User: One glutamate on this target meets three consecutive residues of a nanobody loop. The target is prefoldin subunit 6 from Babesia, possibly just one domain.

Target: MEALVVEVNALRQQYRDVAAAHSQLLTQQNECTTELEILEDDAKIYKSTGPILTTQSKSDAMMTITKRMEYIAAELEKKSDAMTSLQKSIEDKCRKLDASSAQQNIARSN

Starting nanobody: QVQLVESGGGLVQAGGSLRLSCAASGRTLTILAMGWFRQAPGKERESVAAINLKSGRTHYADSVKGRFTISRDNSKNTVYLQMNSLKPEDTAVYYCAASRTGSIRSEEYFRYWGQGTQVTVSS

This is the structural model for those sequences.
């Protein structure tokens, strides 16, 4: 009984940690999306900055940002999978905890 | 994995219209852009239209501006290409593609591709 409660609480903490990491990745994804849109919209860059980026400098920036976005996408998938797996583990252990509590209550009634 | 399924291709007379659909399924939570590319016989594949699924920004090839419209239904993970005022030079296999980067201008960042659907425009 007491060990099972400790296990559930540990899994809930792991879930919260993964959910926080997932939220941070979503924020990073949004920031990268904004940067990518600026790079793809040359007209806004010309009006805002005066001298334009060179073709090579723009190509390097696009490669860097798209590699980061692929990394973020892969991490989001990993965190999402982990959250699903943790939720399932928590549900399974909560069912065991409920069954143990019901069994103890039956024994006390007798 | 992401799977893309195109529909709506066929034979149409010049001046006519077709609407292409592309449904995405599988691990779609990280798909940030979808678009349409086309390849005519003996030619290189070219961008037609693309849309960023978060912002709604679109890009069109100059040859289709004013005639084609890309749109999305995010609740169904589906994009559409409305093709109006079709010309014989629009005849091609049309491919749906998807990207995890959000880029709508560069084919090289589209990682997932459908099987293609034939569009034939007769004179």
């Amino acid at each position: 009984m007491e060990a099972l409660v400790v296990e559930v609480n540990a899994l809930r903490q792991q879930y919260r940690d993964v959910a926080a990491a997932h939220s941070q990745l979503l924020t990073q994804q949004n920031e990268c999306t904004t940067e990518l849109e600026i790079l793809e919209d040359d007209a806004k860059i010309y009006k805002s900055t005066g001298p334009i980026l060179t073709t090579q400098s723009k190509s390097d920036a696009m490669m860097t940002i798209t590699k980061r976005m692929e990394y973020i996408a892969a991490e989001l998938e990993k965190k999402s999978d982990a959250m699903t797996s943790l939720q399932k583990s928590i549900e399974d252990k909560c069912r065991k905890l409920d069954a143990s509590s019901a069994q103890q209550n039956i024994a006390r009634s007798n | 994995q992401v799977q893309l399924v195109e529909s709506g291709g066929g034979l149409v007379q010049a001046g006519g219209s077709l609407r292409l659909s592309c449904a995405a399924s599988g691990r779609t939570l990280t798909i940030l852009a979808m678009g349409w590319f086309r390849q005519a016989p003996g030619k290189e594949r070219e961008s037609v239209a693309a849309i960023n699924l978060k912002s709604g920004r679109t890009h069109y090839a100059d040859s289709v501006k004013g005639r084609f419209t890309i749109s999305r239904d995010n609740s169904k993970n589906t994009v559409y290409l409305q093709m109006n005022s079709l010309k014989p030079e629009d005849t091609a296999v049309y491919y749906c593609a998807a990207s995890r980067t959000g880029s709508i201008r560069s084919e090289e960042y589209f990682r997932y591709w459908g099987q293609g659907t034939q569009v034939t425009v007769s004179s």

What surrounds that glutamate?

Expert: It is Glu40, on a helical surface with the acidic Glu37, Asp41, Glu70, Glu77 and Asp81 and the hydrophobic Leu36, Met62 and Leu76. Numbering is sequential along each chain, not by an antibody scheme. Structures and effects alike come from computer prediction, with no lab measurement.

User: What does S103R do in the nanobody's CDR3?

Expert: It is predicted to bind far worse. Ser103 hydrogen-bonds to the target's Glu40, whereas the arginine design has no reliable placement. Despite its complementary charge, arginine may fit poorly here.

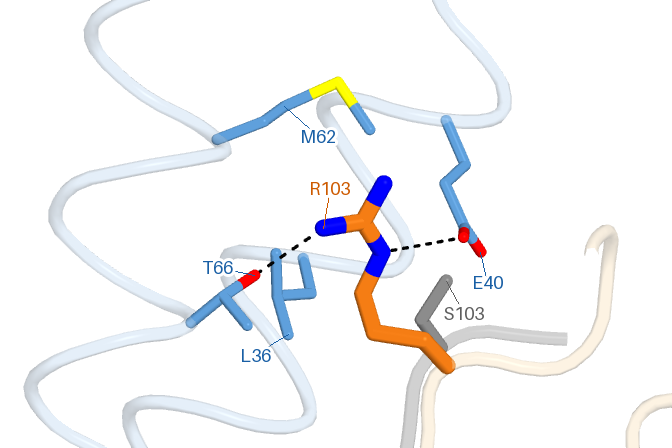
S103R, with the old side chain gray, the new one orange, and target Leu36, Glu40, Met62 and Thr66 blue. In every panel, a dashed line is a polar contact in that particular model; the text counts only contacts that most of the models share.

User: And R27F+I104G+Y109R?

Expert: Computed binding drops sharply. Originally, Arg27 in CDR1 forms salt bridges with target Glu77 and Asp81, Ile104's backbone bonds to Glu40, and Tyr109 rests against target Met62 and Thr66. The new complex is too uncertain to single out a cause.

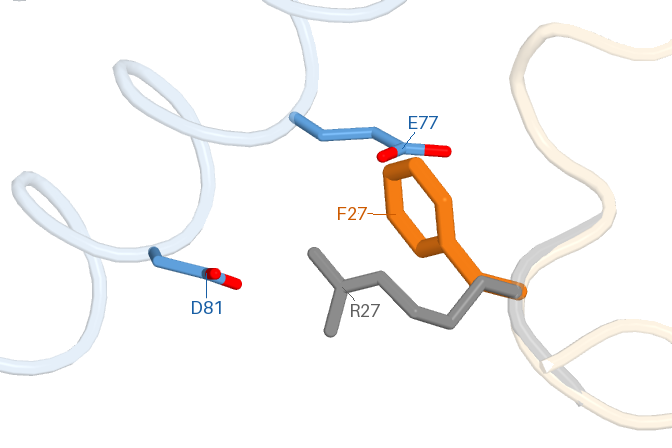
R27F overlaid on the earlier pose, beside target Glu77 and Asp81.

User: What about Y109I?

Expert: The predicted effect is negative. Isoleucine keeps the target's Thr66 but loses Met62, perhaps through shorter reach. The binder also loses Arg27's salt bridge to Glu77 and Arg105's backbone bond to Glu40.

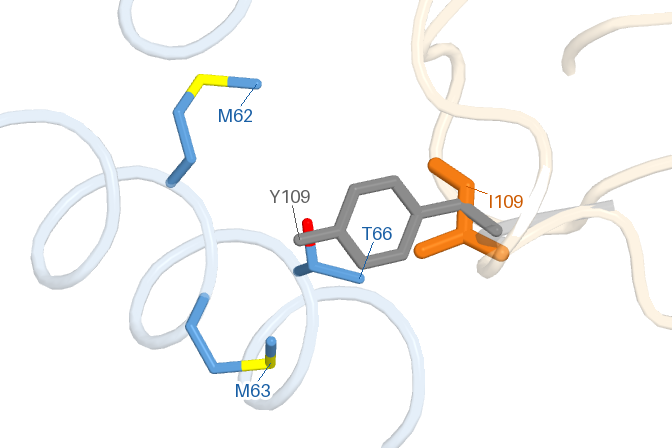
Y109I near target Met62, Met63 and Thr66.

User: How does R27I+K54N+R57W fare?

Expert: It is predicted to bind much worse, with no dependable pose. In CDR2, Lys54 normally hydrogen-bonds to target Gln29 and Asn30, and Arg57 lies against Glu37. Removing three positive charges facing an acidic surface plausibly hurts, though their shares are unknown.

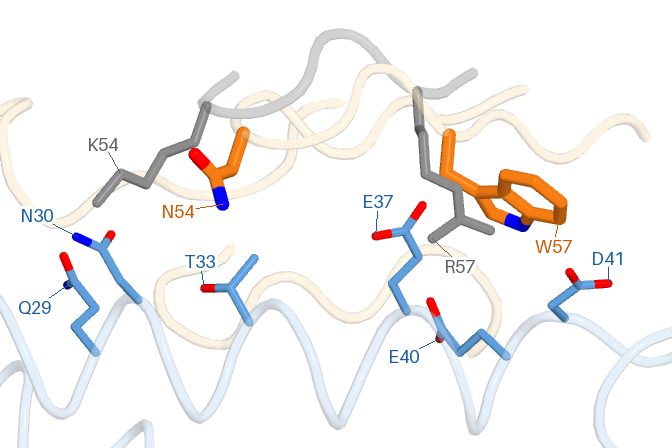
R57W and K54N near target Gln29, Asn30 and Glu37.

User: And T30R, in CDR1?

Expert: Computed binding goes down. Thr30 nestles against target Ala73 and Leu76 and hydrogen-bonds to Glu77. Arginine gains a salt bridge to Glu77 but trades the other two for Ala74, suggesting that compact fit matters more than charge here.

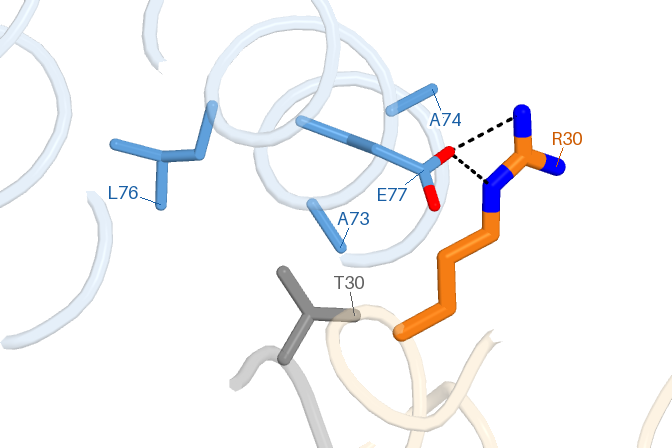
T30R among target Ala73, Ala74, Leu76 and Glu77.

User: What happens with S103I?

Expert: Predicted binding is essentially unchanged. Isoleucine exchanges serine's hydrogen bond for packing against target Leu36, Glu40 and Met62. Elsewhere, binder Arg105 gains a salt bridge to Asp41 while Ser55 loses its bond to Glu37, so gains and losses may cancel.

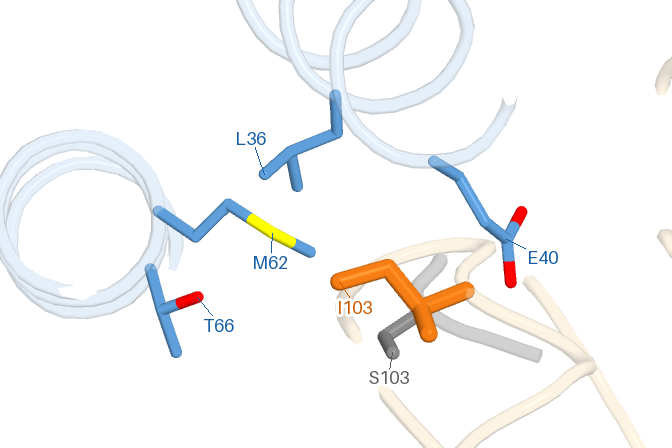
S103I beside target Leu36, Glu40 and Met62.

User: And G102M, in CDR3?

Expert: The predicted effect is strongly negative. Gly102 only grazes the target's Leu36, and with methionine no trustworthy complex emerges. There may be no room for a long side chain.

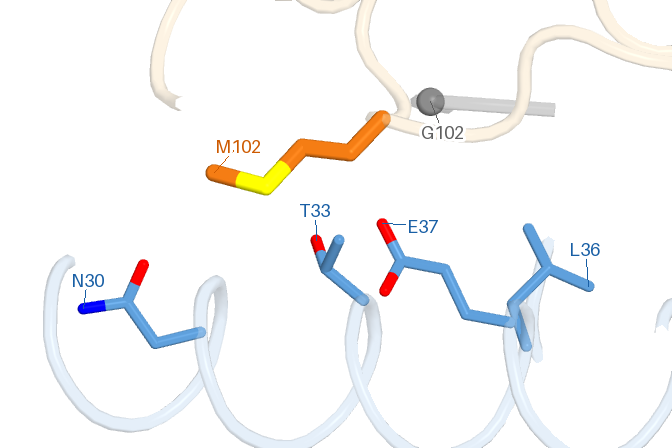
G102M near target Thr33, Leu36 and Glu37.

User: What does N52R do in CDR2?

Expert: This design is predicted to bind better and becomes the running best. Asn52 scarcely reaches target Thr33 and Glu37, while arginine lies along Glu37 and forms salt bridges with Glu40 and Asp41. A long, positive side chain seems to suit this acidic cluster, even though binder Ser55 and Arg57 lose Glu37 and Arg27 loses its Glu77 salt bridge.

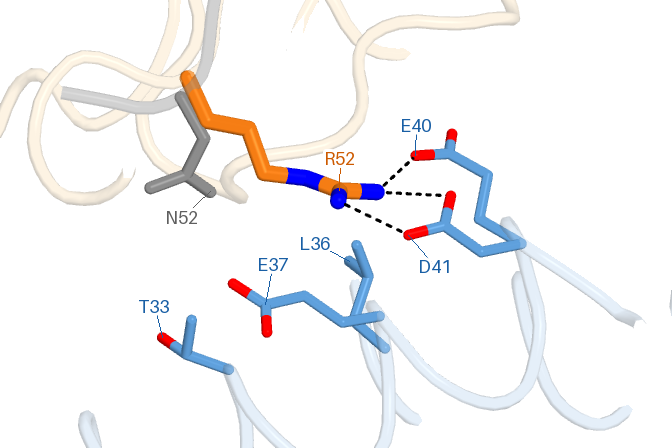
N52R facing target Glu37, Glu40 and Asp41.

User: With Arg52 in place, what about G102A?

Expert: Computed binding goes up, so the running best now carries N52R+G102A. Glycine only brushes target Leu36 and Glu40, whereas alanine settles against Thr33. One methyl group probably fills a gap too small for methionine.

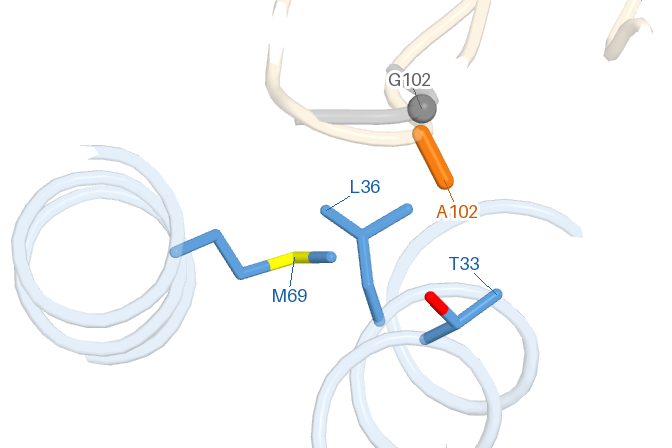
G102A near target Thr33, Leu36 and Met69.

User: And Y109W?

Expert: The predicted effect is neutral, and Tyr109 stays. Tyrosine here touches the target's Thr66; tryptophan hydrogen-bonds to it and adds Met63, Lys67 and Glu70. Binder Arg100 loses its packing against Glu70, which may offset the broader coverage.

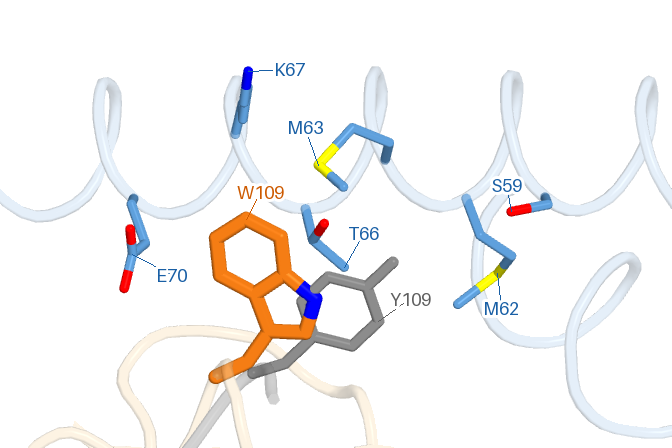
Y109W against target Met63, Thr66, Lys67 and Glu70.

User: How about R52Y?

Expert: Computed binding falls steeply. Tyrosine still lies against the target's Glu37 and hydrogen-bonds to Glu40, but both salt bridges vanish. Although binder Arg57 now pairs with Glu37, position 52 appears to need its own charge.

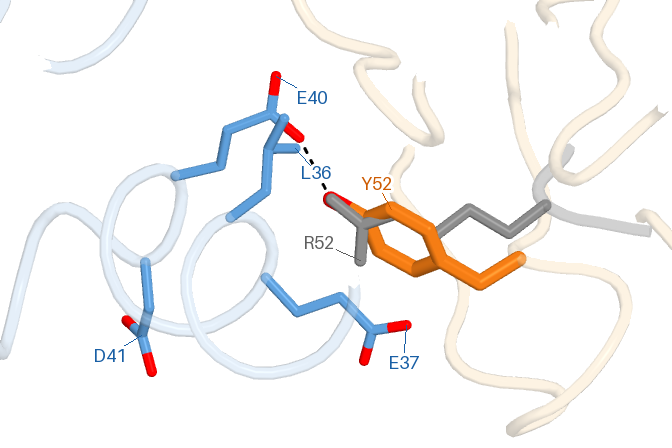
R52Y beside target Glu37, Glu40 and Asp41.

User: What does T30W do?

Expert: It is predicted to bind worse. Tryptophan reaches target Leu26 and keeps touching Leu76 and Glu77, but gives up Ala73 and the hydrogen bond to Glu77. As with arginine, extra size seems a poor exchange for threonine's fit.

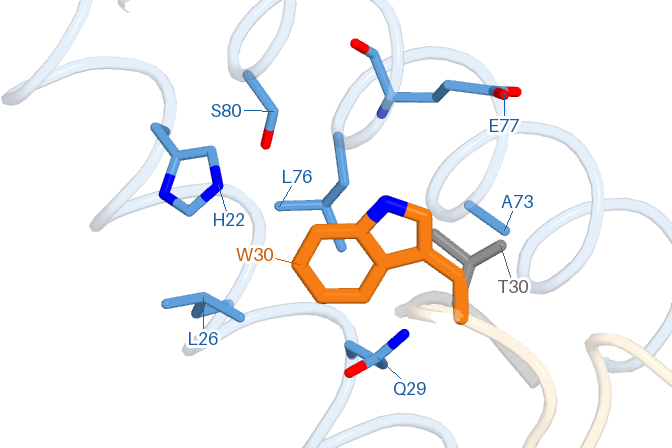
T30W near target Leu26, Ala73, Leu76 and Glu77.

User: And L32S+S103Y+R105Y?

Expert: Computed binding holds about level, leaving the running best unchanged. In CDR1, Ser32 hydrogen-bonds to the target's Gln29, which leucine simply leans on. Tyr103 leaves Glu40 for target Met63, and Tyr105 replaces a backbone bond to Glu40 with a side-chain one. New binder contacts with Gln29 and Glu37 may balance Thr30's lost hydrogen bond and Arg52's lost bridge to Asp41.

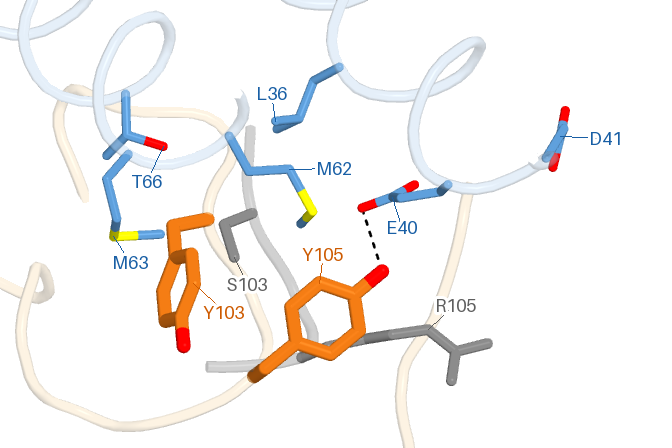
R105Y and S103Y near target Glu40, Asp41 and Met63.

User: What about T30H+S103R+R105I?

Expert: The predicted effect is heavily negative, and the nanobody shifts. His30 loses target Ala73 and the Glu77 hydrogen bond. Arg103 forms a salt bridge with Glu40, but the backbone bonds from binder positions 104 and 105 to that glutamate disappear, as does Arg52's bridge to Asp41. The damage cannot be assigned to one substitution.

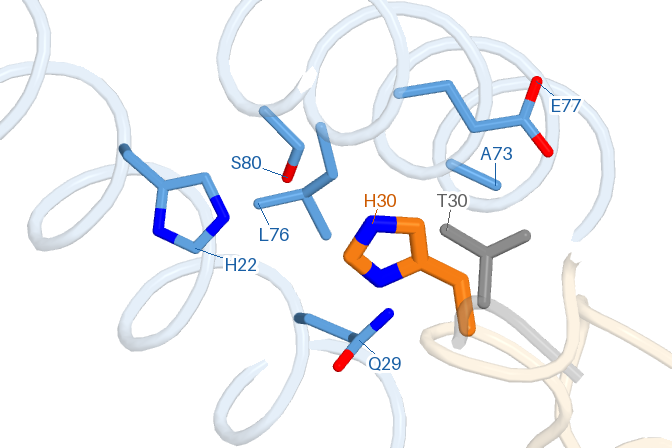
T30H near target Ala73, Leu76 and Glu77.

User: And R27F+T30D+Y109F?

Expert: Computed binding declines. Phe27 exchanges the Asp81 salt bridge for packing along target Leu76, Glu77 and Ser80, while Phe109 keeps Thr66 and adds Met63. Asp30 puts negative charge beside Glu77, and binder Arg100 loses its salt bridges to Glu70 and Glu77. Poorer charge matching is a plausible shared cause.

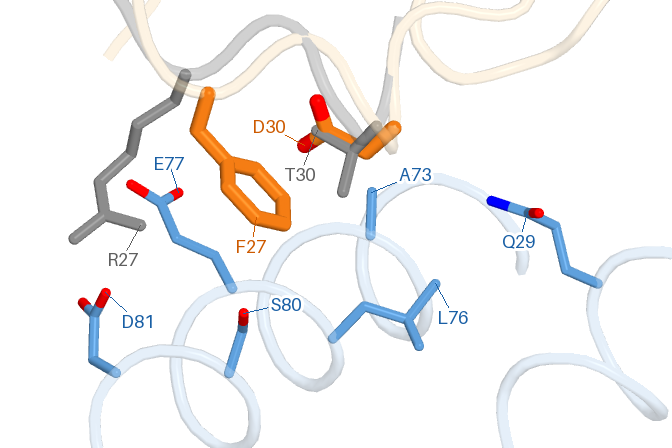
T30D and R27F near target Leu76, Glu77 and Asp81.

User: How does S103L fare?

Expert: It is predicted to bind far worse. Leucine swaps the Glu40 hydrogen bond for packing against target Leu36, Glu40 and Met62, and binder Thr101 loses Thr66 and Met69. Isoleucine touches the same three residues without penalty in the starting design, so those contacts don't explain the difference; branching or the changed background might.

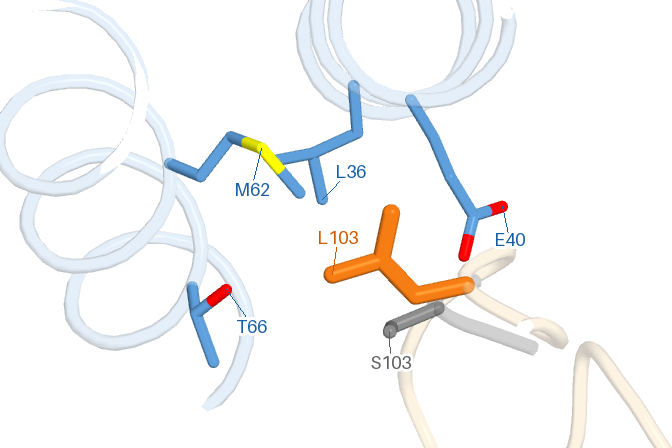
S103L beside target Leu36, Glu40 and Met62.

User: And L29E+R57H+Y109N?

Expert: The predicted effect is positive, making this the running best. Binder Leu29 hardly meets target Ser80, and Glu29 has no lasting partner. His57 only skims Glu37 and Asp41, where arginine rests against Asp41. Asn109 keeps tyrosine's contact with Thr66. These contacts don't explain the gain, and no substitution can be credited alone.

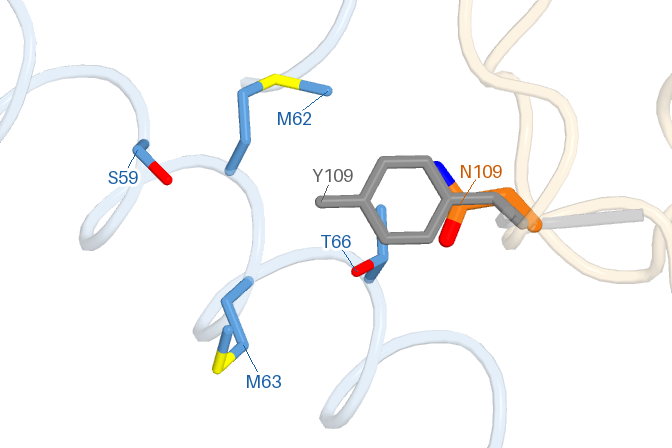
Y109N near target Met62, Met63 and Thr66.

User: What does L32F do?

Expert: Computed binding goes down substantially. Phenylalanine touches the target's Gln29 just as leucine does, but binder Lys54 loses its hydrogen bond to Gln29, and Thr30 loses Ala73 and its bond to Glu77. The bulkier ring probably disturbs its neighbors.

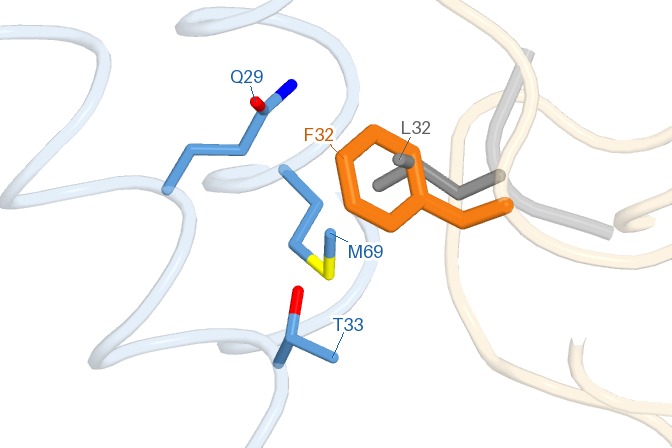
L32F near target Gln29, Thr33 and Met69.

User: Which design is best overall?

Expert: The one carrying L29E+N52R+R57H+G102A+Y109N. It is predicted to bind far better than the start, with a confidently modelled interface.

Final nanobody: QVQLVESGGGLVQAGGSLRLSCAASGRTETILAMGWFRQAPGKERESVAAIRLKSGHTHYADSVKGRFTISRDNSKNTVYLQMNSLKPEDTAVYYCAASRTASIRSEENFRYWGQGTQVTVSS

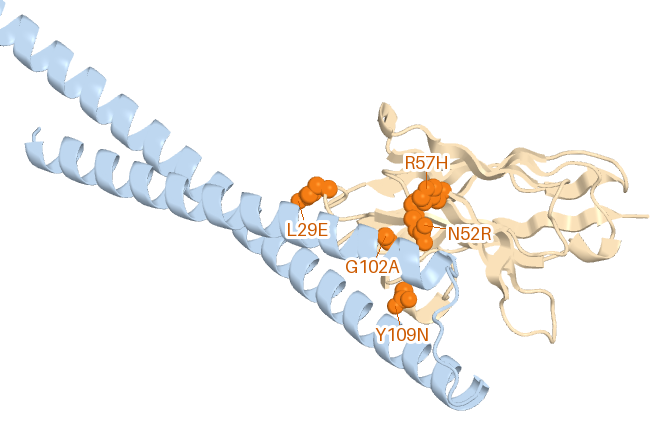
The final complex, target pale blue and binder pale orange, with side chains that differ from the start as orange spheres.

User: So what does this target want from a binder?

Expert: The predictions favor well-placed positive charges: binder Arg52 against target Glu40 and Asp41, Arg100 against Glu70 and Glu77, Arg111 against Glu70, and Arg27 against Asp81. Of these, only Arg52 is tested alone. Binder Ser103 and the backbone at 104 and 105 hydrogen-bond to Glu40, and Lys54 to Gln29.

Between these anchors, they favor modest side chains on the binder: alanine at 102, threonine at 30 and nothing bulkier than leucine at 32. Position 109 is more permissive, though isoleucine lowers computed binding. They disfavor methionine at 102, large residues at 30, arginine or leucine at 103, and losing the charge at 52. Extra contacts seem worth little when they displace existing ones.